Side-chain replacements in a nanobody against a Salinibacterium thioredoxin family protein

The target is a thioredoxin family protein from an unclassified Salinibacterium.

Target sequence: MTEQPTPRVRFELFTSAFCGSCHSARIVLGHAASVIPGAVVEEHDVAFDADYAEQHDITSTPTVIVRDAEGKQVFRAEGAPSMEQVLGAAALAIHD

Starting nanobody, numbered sequentially along the chain: QVQLVESGGGLVRTGGSLRLSCAASGSGFRVLFFKWYRQAPGLQREWIATIFPRLPTLYASSVEGRFTGSRENEETVYLYLNNLEPEDTAVYYCEVEDANTGESYWGQGTQVTVSS

Backbone model:
């Protein structure tokens, strides 16, 4: 197989410089992705990816968006989510 | 709005078993997870289990191996309490978090009493 399979769950993490909770969010999402087969984390710095951040109405950091394999948003949180929120969101992505 | 009702509590002897139920009712919400907590008199509320739609249930170490969470359907969960001990005596609470709003809803609790 020469193609990478589509991820089952995508965690999109929006960050900025001097973001107090971004490290915590990064840790939680990293752990969730490590235990969920087919999950990936995509980090977007809002200054470097400004058009993408604006497209998704990112008004604070961290912001986490969780998407299913079809790219549909199933969960969004402003602030660092708890591990249970991240796992619950992943479970919703699998069921969509 | 979402309303939660816990049930299934009661009086049992040491070594006994109970099944608790938590049923959520309402419209316009999506379940992110259910949690079970318990609170003994004079103590802080203690998390005991988190139940997800399609992922394994997480447990506090104090109940691991004795309690089992399961999901009946999208709006109802169970907590099976086995090998009960007097220190498991508490009011057991269910919480649900709405994936759309991030809001949590709580039931009024169900009393479990374990006698020696």
């Amino acid at each position: 197989m020469t193609e990478q399979p589509t991820p089952r769950v995508r965690f999109e993490l929006f960050t900025s410089a001097f973001c107090g909770s971004c490290h915590s969010a990064r840790i939680v999402l990293g752990h969730a992705a490590s235990v969920i087969p087919g999950a990936v984390v995509e980090e977007h710095d809002v200054a470097f990816d400004a058009d993408y951040a604006e497209q998704h109405d990112i008004t604070s950091t961290p912001t986490v968006i969780v998407r299913d394999a079809e790219g549909k948003q199933v969960f969004r949180a402003e602030g660092a989510p708890s591990m249970e929120q991240v796992l619950g969101a992943a479970a919703l992505a699998i069921h969509d | 709005q979402v309303q939660l009702v816990e049930s299934g509590g009661g009086l049992v002897r040491t070594g006994g078993s109970l099944r608790l139920s938590c049923a959520a009712s309402g419209s316009g919400f999506r379940v992110l997870f259910f949690k079970w907590y318990r609170q003994a008199p004079g103590l802080q509320r203690e998390w005991i289990a988190t139940i997800f739609p399609r992922l394994p249930t997480l447990y506090a170490s104090s109940v691991e191996g004795r309690f089992t969470g399961s999901r009946e359907n999208e709006e109802t969960v169970y907590l099976y309490l086995n090998n009960l001990e007097p220190e498991d005596t508490a009011v057991y609470y269910c919480e649900v978090e709405d994936a759309n709003t991030g809001e949590s809803y709580w039931g009024q609790g169900t009393q479990v009493t374990v006698s020696s």

All structures here are computed, and every statement about binding is inferred from them without measurement.

(1) Changing the nanobody's proline 53 to asparagine, in CDR2, gives a better predicted binder. Proline rests against target Ala91, which asparagine only grazes, while the binder's Arg54 moves from target His95 to Ile94. Removing the rigid ring may let the loop settle differently. This design becomes the incumbent, the best so far, on which the next step builds.

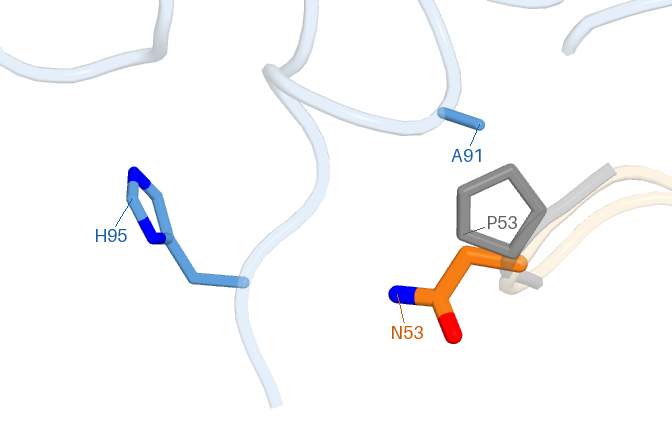
Proline 53 to asparagine near target Ala91 and His95, with the old side chain gray, the new one orange and target residues blue. Only one of the repeated predictions is pictured each time, with dashes for its possible hydrogen bonds; only those that persist from model to model count as bonds in the text.

(2) Replacing arginine 54 with lysine, also in CDR2, is predicted to be tolerated, with little change. Both residues lie against target Ile94 and form a salt bridge with Asp96, but only arginine hydrogen-bonds to the Ile94 backbone. A long, positive side chain seems sufficient here. The incumbent keeps arginine.

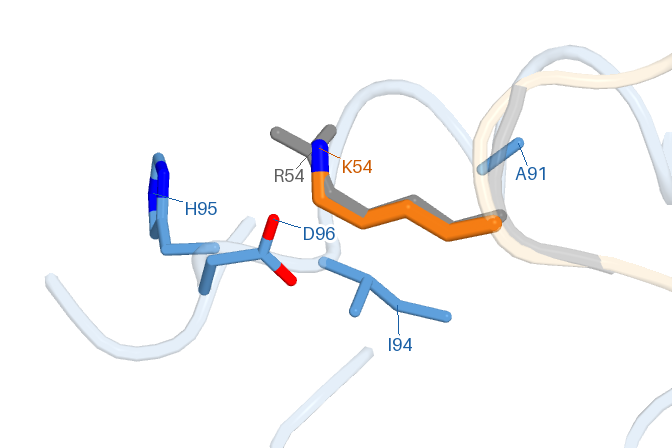
Arginine 54 to lysine, with target Ala91, Ile94, His95 and Asp96.

(3) Lysine 35 to arginine in CDR1, together with glutamate 97 to glutamine in CDR3, outperforms the incumbent in silico. Where lysine merely lies against Glu84 of the target helix, arginine forms a salt bridge. Glutamine preserves the hydrogen bond to target Gln85 while removing a negative charge. Either could help beside an acidic residue, and their effects cannot be separated. Both are carried forward.

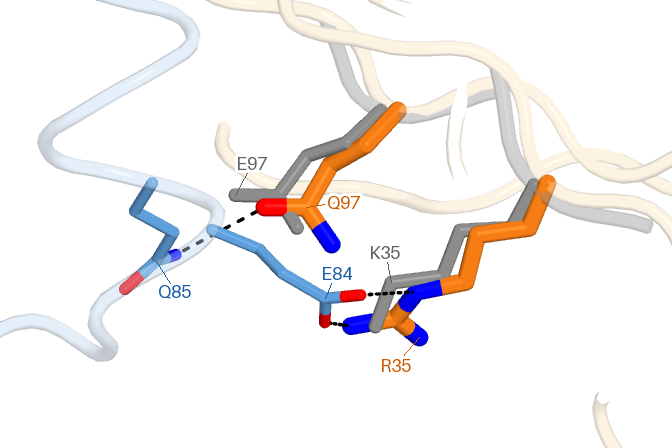
Lysine 35 to arginine and glutamate 97 to glutamine, with target Glu84 and Gln85.

(4) Arginine 30 to glutamine, in CDR1, yields a poorer predicted binder. Arginine hydrogen-bonds to the backbone of Val74 in a target strand, whereas the shorter glutamine settles against Leu92. That contact apparently cannot compensate for the lost bond, and arginine stays.

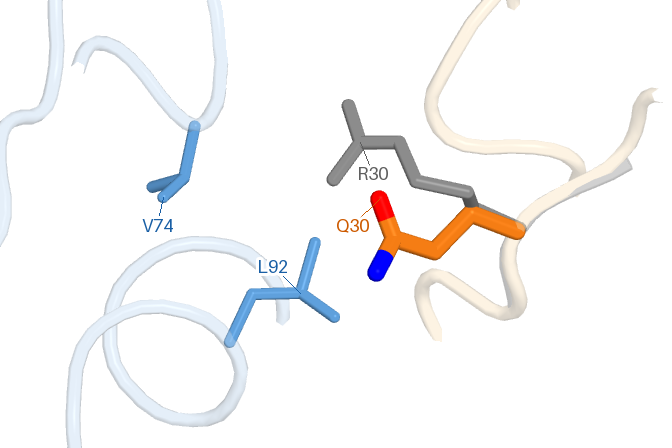
Arginine 30 to glutamine, with target Val74 and Leu92.

(5) Threonine 50 to tyrosine, in CDR2, is predicted to be severely damaging. Threonine both touches target Glu84 and hydrogen-bonds to it. Tyrosine keeps only the touch, and the salt bridge from the binder's Arg35 disappears as well. The ring probably crowds the polar arrangement around the glutamate, and it is not retained.

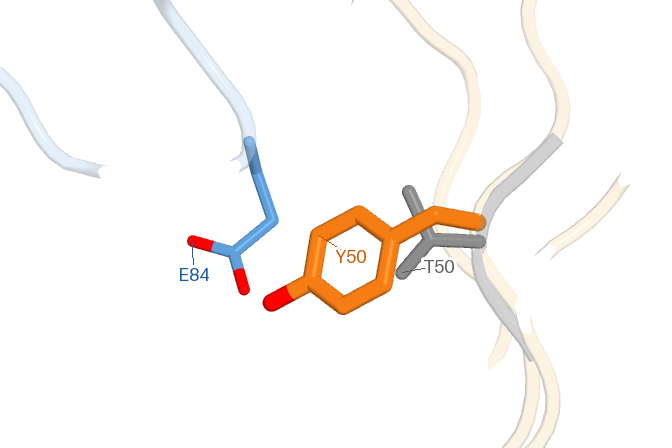
Threonine 50 to tyrosine, with target Glu84.

(6) With phenylalanine 33 changed to valine in CDR1, the design greatly underperforms in silico and is set aside. The ring lies across target Glu84 and Gln85, but valine finds no lasting contact. The nanobody shifts: its Arg30 leaves target Val74 for His95, and its Leu32 trades Phe75 and Gln85 for Ala91. The ring thus appears to help position the whole loop.

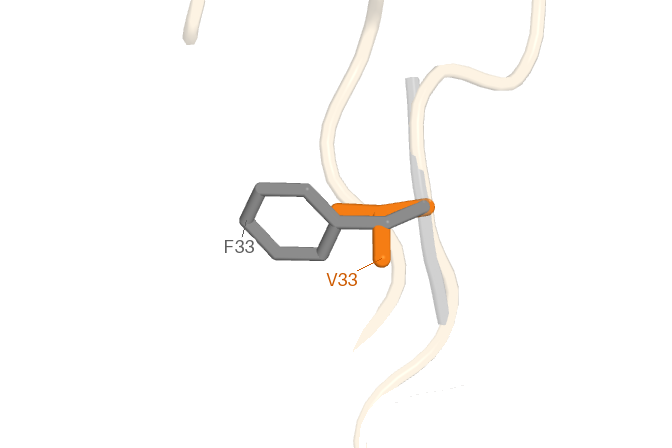
Phenylalanine 33 to valine, with the old binder superposed on the new pose.

(7) Asparagine 53 to aspartate is predicted to be roughly neutral. In place of a glancing contact with target Ala91, aspartate meets His95 and hydrogen-bonds to it. The binder's Arg54 also gains His95 but loses its packing against Asp96, so the changes may offset each other. The incumbent stands.

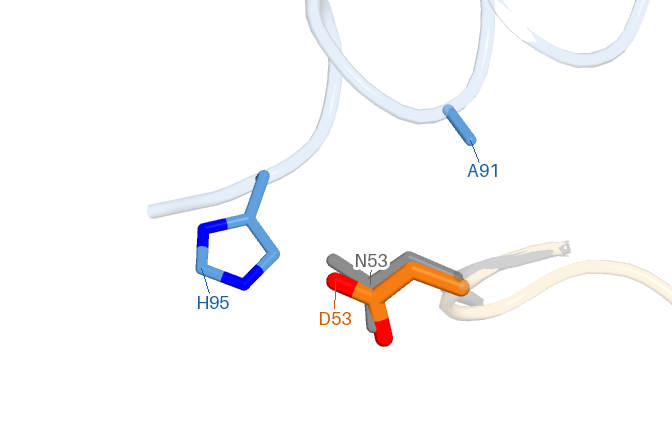
Asparagine 53 to aspartate, with target Ala91 and His95.

(8) A far poorer predicted binder results from changing phenylalanine 33 to threonine. Like valine, threonine fails to hold target Glu84 and Gln85, and the binder's Arg30 and Leu32 again lose the target strand. Binder Val31 picks up target Leu92 and His95, while Arg54 approaches the like-charged target Arg8. Polar or not, a small branched residue seems unable to substitute for the ring, which is kept.

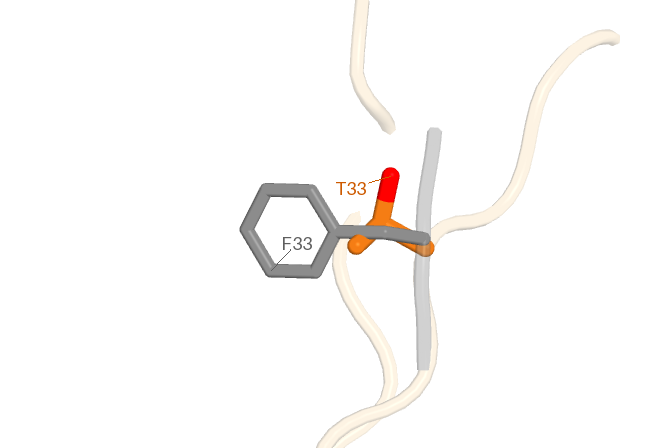
Phenylalanine 33 to threonine, with the old binder superposed on the new pose.

(9) Arginine 54 to methionine underperforms in silico and is dropped. Arginine reaches target Ile94 and Asp96, whereas methionine makes no persistent contact. Since lysine is tolerated and this long but uncharged residue falls short, positive charge is probably what suits the target's acidic C-terminus.

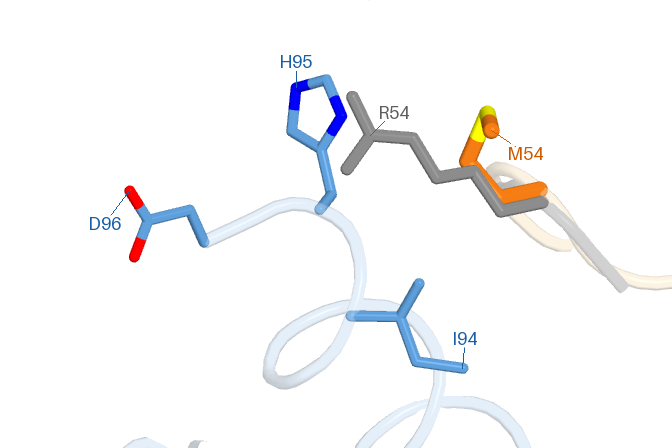
Arginine 54 to methionine, with target Ile94, His95 and Asp96.

(10) Replacing leucine 32 with glycine, in CDR1, is predicted to be highly damaging. Leucine sits between Phe75 of the target strand and Gln85, Gly88 and Ala89 of the helix, and glycine has no side chain to fill that space. The binder's Arg30 and Phe33 also lose their partners, despite new contacts elsewhere, including target Met83 and Ala90. Leucine, apparently a hydrophobic anchor, remains.

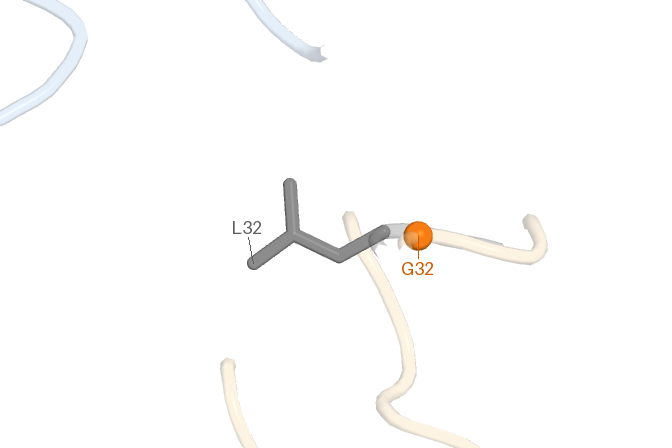
Leucine 32 to glycine, with the old binder superposed on the new pose.

(11) Combining arginine 30 to threonine with asparagine 53 to arginine produces a poorer predicted binder. Threonine, like glutamine earlier, gives up the backbone bond to target Val74 and rests on Leu92. The new Arg53 only brushes target Ala91 and Leu92. The lost bond is a plausible cause, although the pairing prevents firm attribution. Neither replacement is kept.

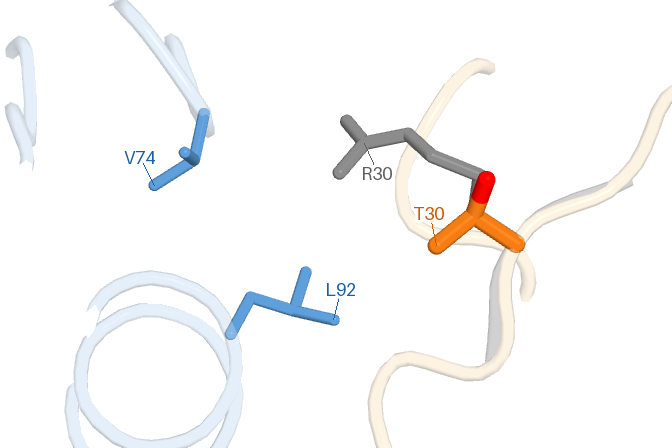
Arginine 30 to threonine, with target Val74 and Leu92.

(12) Threonine 50 to serine, paired with leucine 58 to phenylalanine in CDR2, underperforms in silico. Serine retains the hydrogen bond to target Glu84 but not threonine's packing, while the binder's Arg35 lies closer against that glutamate. Phenylalanine presses on target Leu87, which leucine only skims. These contacts do not clearly explain the decline or assign it to either change. The incumbent is unaltered.

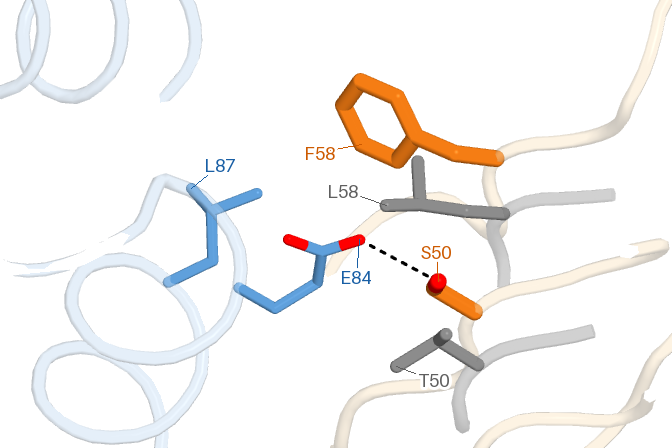
Threonine 50 to serine and leucine 58 to phenylalanine, with target Glu84 and Leu87.

(13) Leucine 55 to tyrosine, in CDR2, makes a much poorer predicted binder and is discarded. Leucine nestles among target Ile36, Leu87 and Ala91. The variant cannot be placed reliably, so its contacts are unknown, but a larger, hydroxyl-bearing ring may fit this nonpolar patch badly.

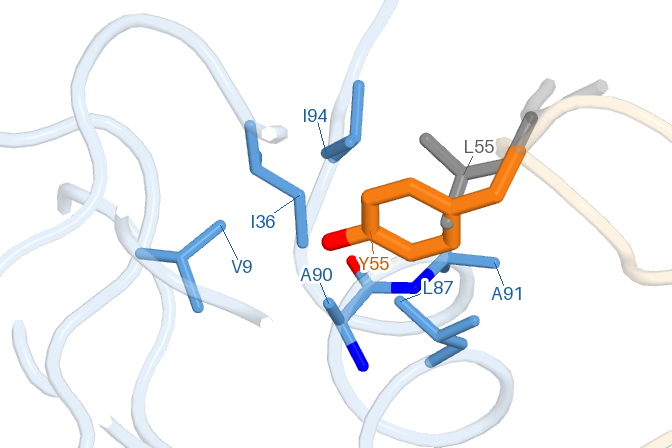
Leucine 55 to tyrosine, laid onto the earlier pose, with target Val9, Ile36, Leu87, Ala90, Ala91 and Ile94.

(14) Leucine 32 to glutamate is predicted to be very damaging. Leucine's fit against target Phe75, Gln85, Gly88 and Ala89 gives way to a model with no dependable binding position. Burying a carboxylate on this largely nonpolar surface would probably be costly. Leucine is retained.

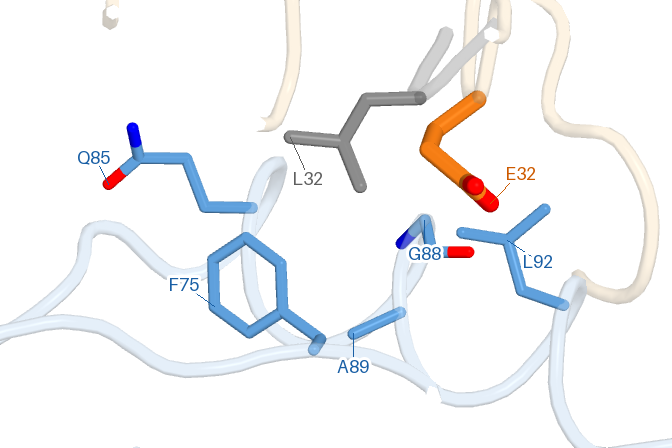
Leucine 32 to glutamate, laid onto the earlier pose, with target Phe75, Gln85, Gly88, Ala89 and Leu92.

(15) Glycine 102 to glutamine, in CDR3, is predicted to be advantageous. Glycine has no stable contact with the target, but glutamine lies against Phe75 and hydrogen-bonds to the backbone of Arg76. Its length and amide group appear to give the nanobody a further hold on the strand. This variant becomes the incumbent.

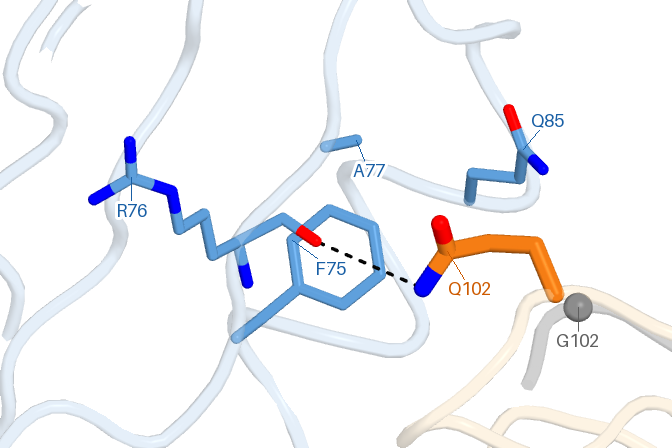
Glycine 102 to glutamine, with target Phe75, Arg76, Ala77 and Gln85.

(16) Changing arginine 35 to tyrosine gives a design that underperforms badly in silico. Arginine forms a salt bridge with target Glu84, whereas the variant's placement is too uncertain to interpret. Both lysine and arginine support a defined complex, suggesting a preference for a flexible cation over a bulky neutral ring. Arginine stays.

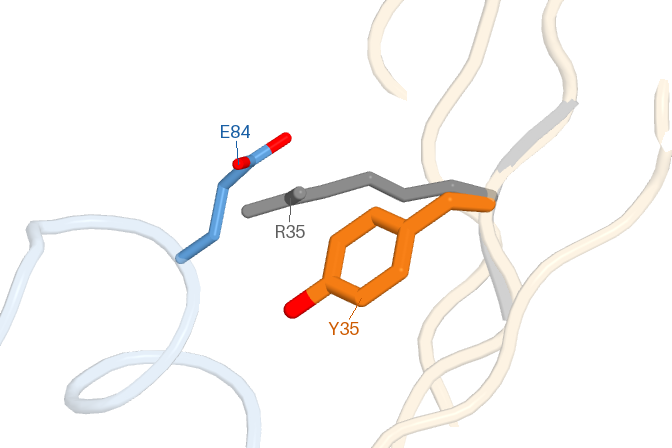
Arginine 35 to tyrosine, laid onto the earlier pose, with target Glu84.

(17) Phenylalanine 33 to lysine, together with arginine 54 to valine, gives a far poorer predicted binder. Lysine exchanges the ring's packing on target Glu84 and Gln85 for a salt bridge to Glu84, and valine loses arginine's hold on Ile94 and Asp96. The nanobody shifts, its Arg30 and Leu32 leaving the target strand for His95, Ala91 and Leu92. Either replacement could contribute, and the new salt bridge does not rescue the pair. Both are dropped.

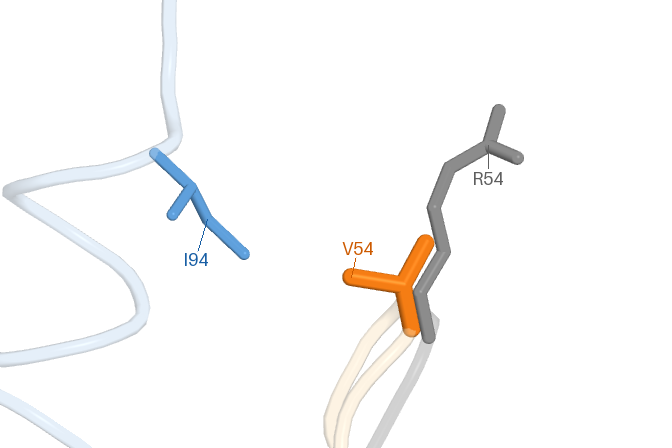
Arginine 54 to valine near target Ile94, with the old binder superposed on the new pose.

(18) Leucine 32 to tyrosine, combined with leucine 58 to alanine, is predicted to be strongly damaging. In the incumbent, Leu32 fills the space between target Phe75 and the helix, while Leu58 only skims Glu84 and Leu87. No trustworthy placement emerges for the variant. Crowding by tyrosine is plausible, but alanine's share is unknown, and neither is kept.

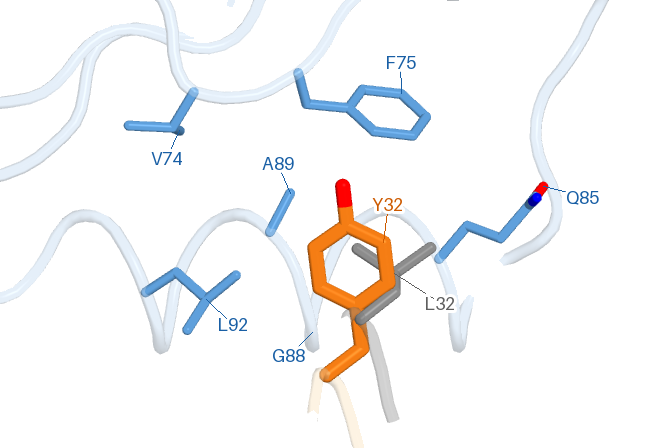
Leucine 32 to tyrosine, with target Val74, Phe75, Gln85, Gly88, Ala89 and Leu92.

The best design overall is the incumbent from step 15, which carries Arg35, Asn53, Gln97 and Gln102. It is a far better predicted binder than the starting nanobody, and its interface is modelled with confidence.

Final sequence: QVQLVESGGGLVRTGGSLRLSCAASGSGFRVLFFRWYRQAPGLQREWIATIFNRLPTLYASSVEGRFTGSRENEETVYLYLNNLEPEDTAVYYCEVQDANTQESYWGQGTQVTVSS

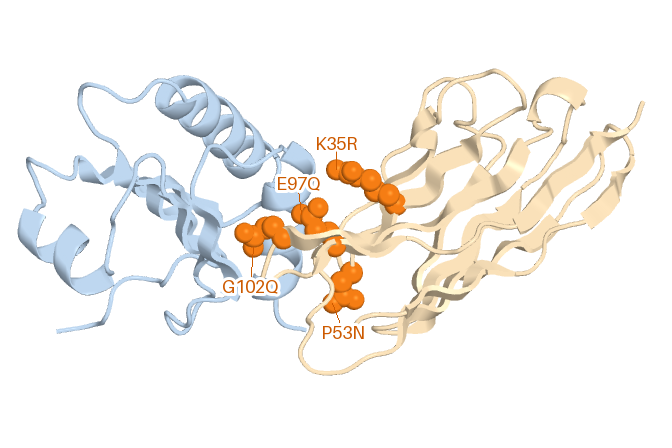
The final complex, with the target pale blue, the binder pale orange and side chains that differ from the start as orange spheres.

Against this target, the predictions favor a binder that covers the helix from Glu84 to Leu92 with hydrophobic side chains. These are leucine at 32 beside target Phe75, an aromatic ring at 33 over Glu84 and Gln85, and leucine at 55 against Leu87 and Ala91. The binder's Phe52 also lies on this helix, though it is never varied.

Around that core, the models favor arginine at 35 and a small hydroxyl residue at 50, best seen with threonine, both directed at target Glu84. Glutamine at 97 serves target Gln85, and arginine or lysine at 54 meets Asp96. Long hydrogen-bonding side chains, Arg30 and Gln102, reach the target backbone at Val74 and Arg76. Position 53 accepts asparagine or aspartate.

The predictions argue against shrinking 30, 32 or 33, putting a negative charge at 32, removing the positive charge at 54, and introducing tyrosine at 35, 50 or 55. New contacts are not enough when they come at the expense of these established ones.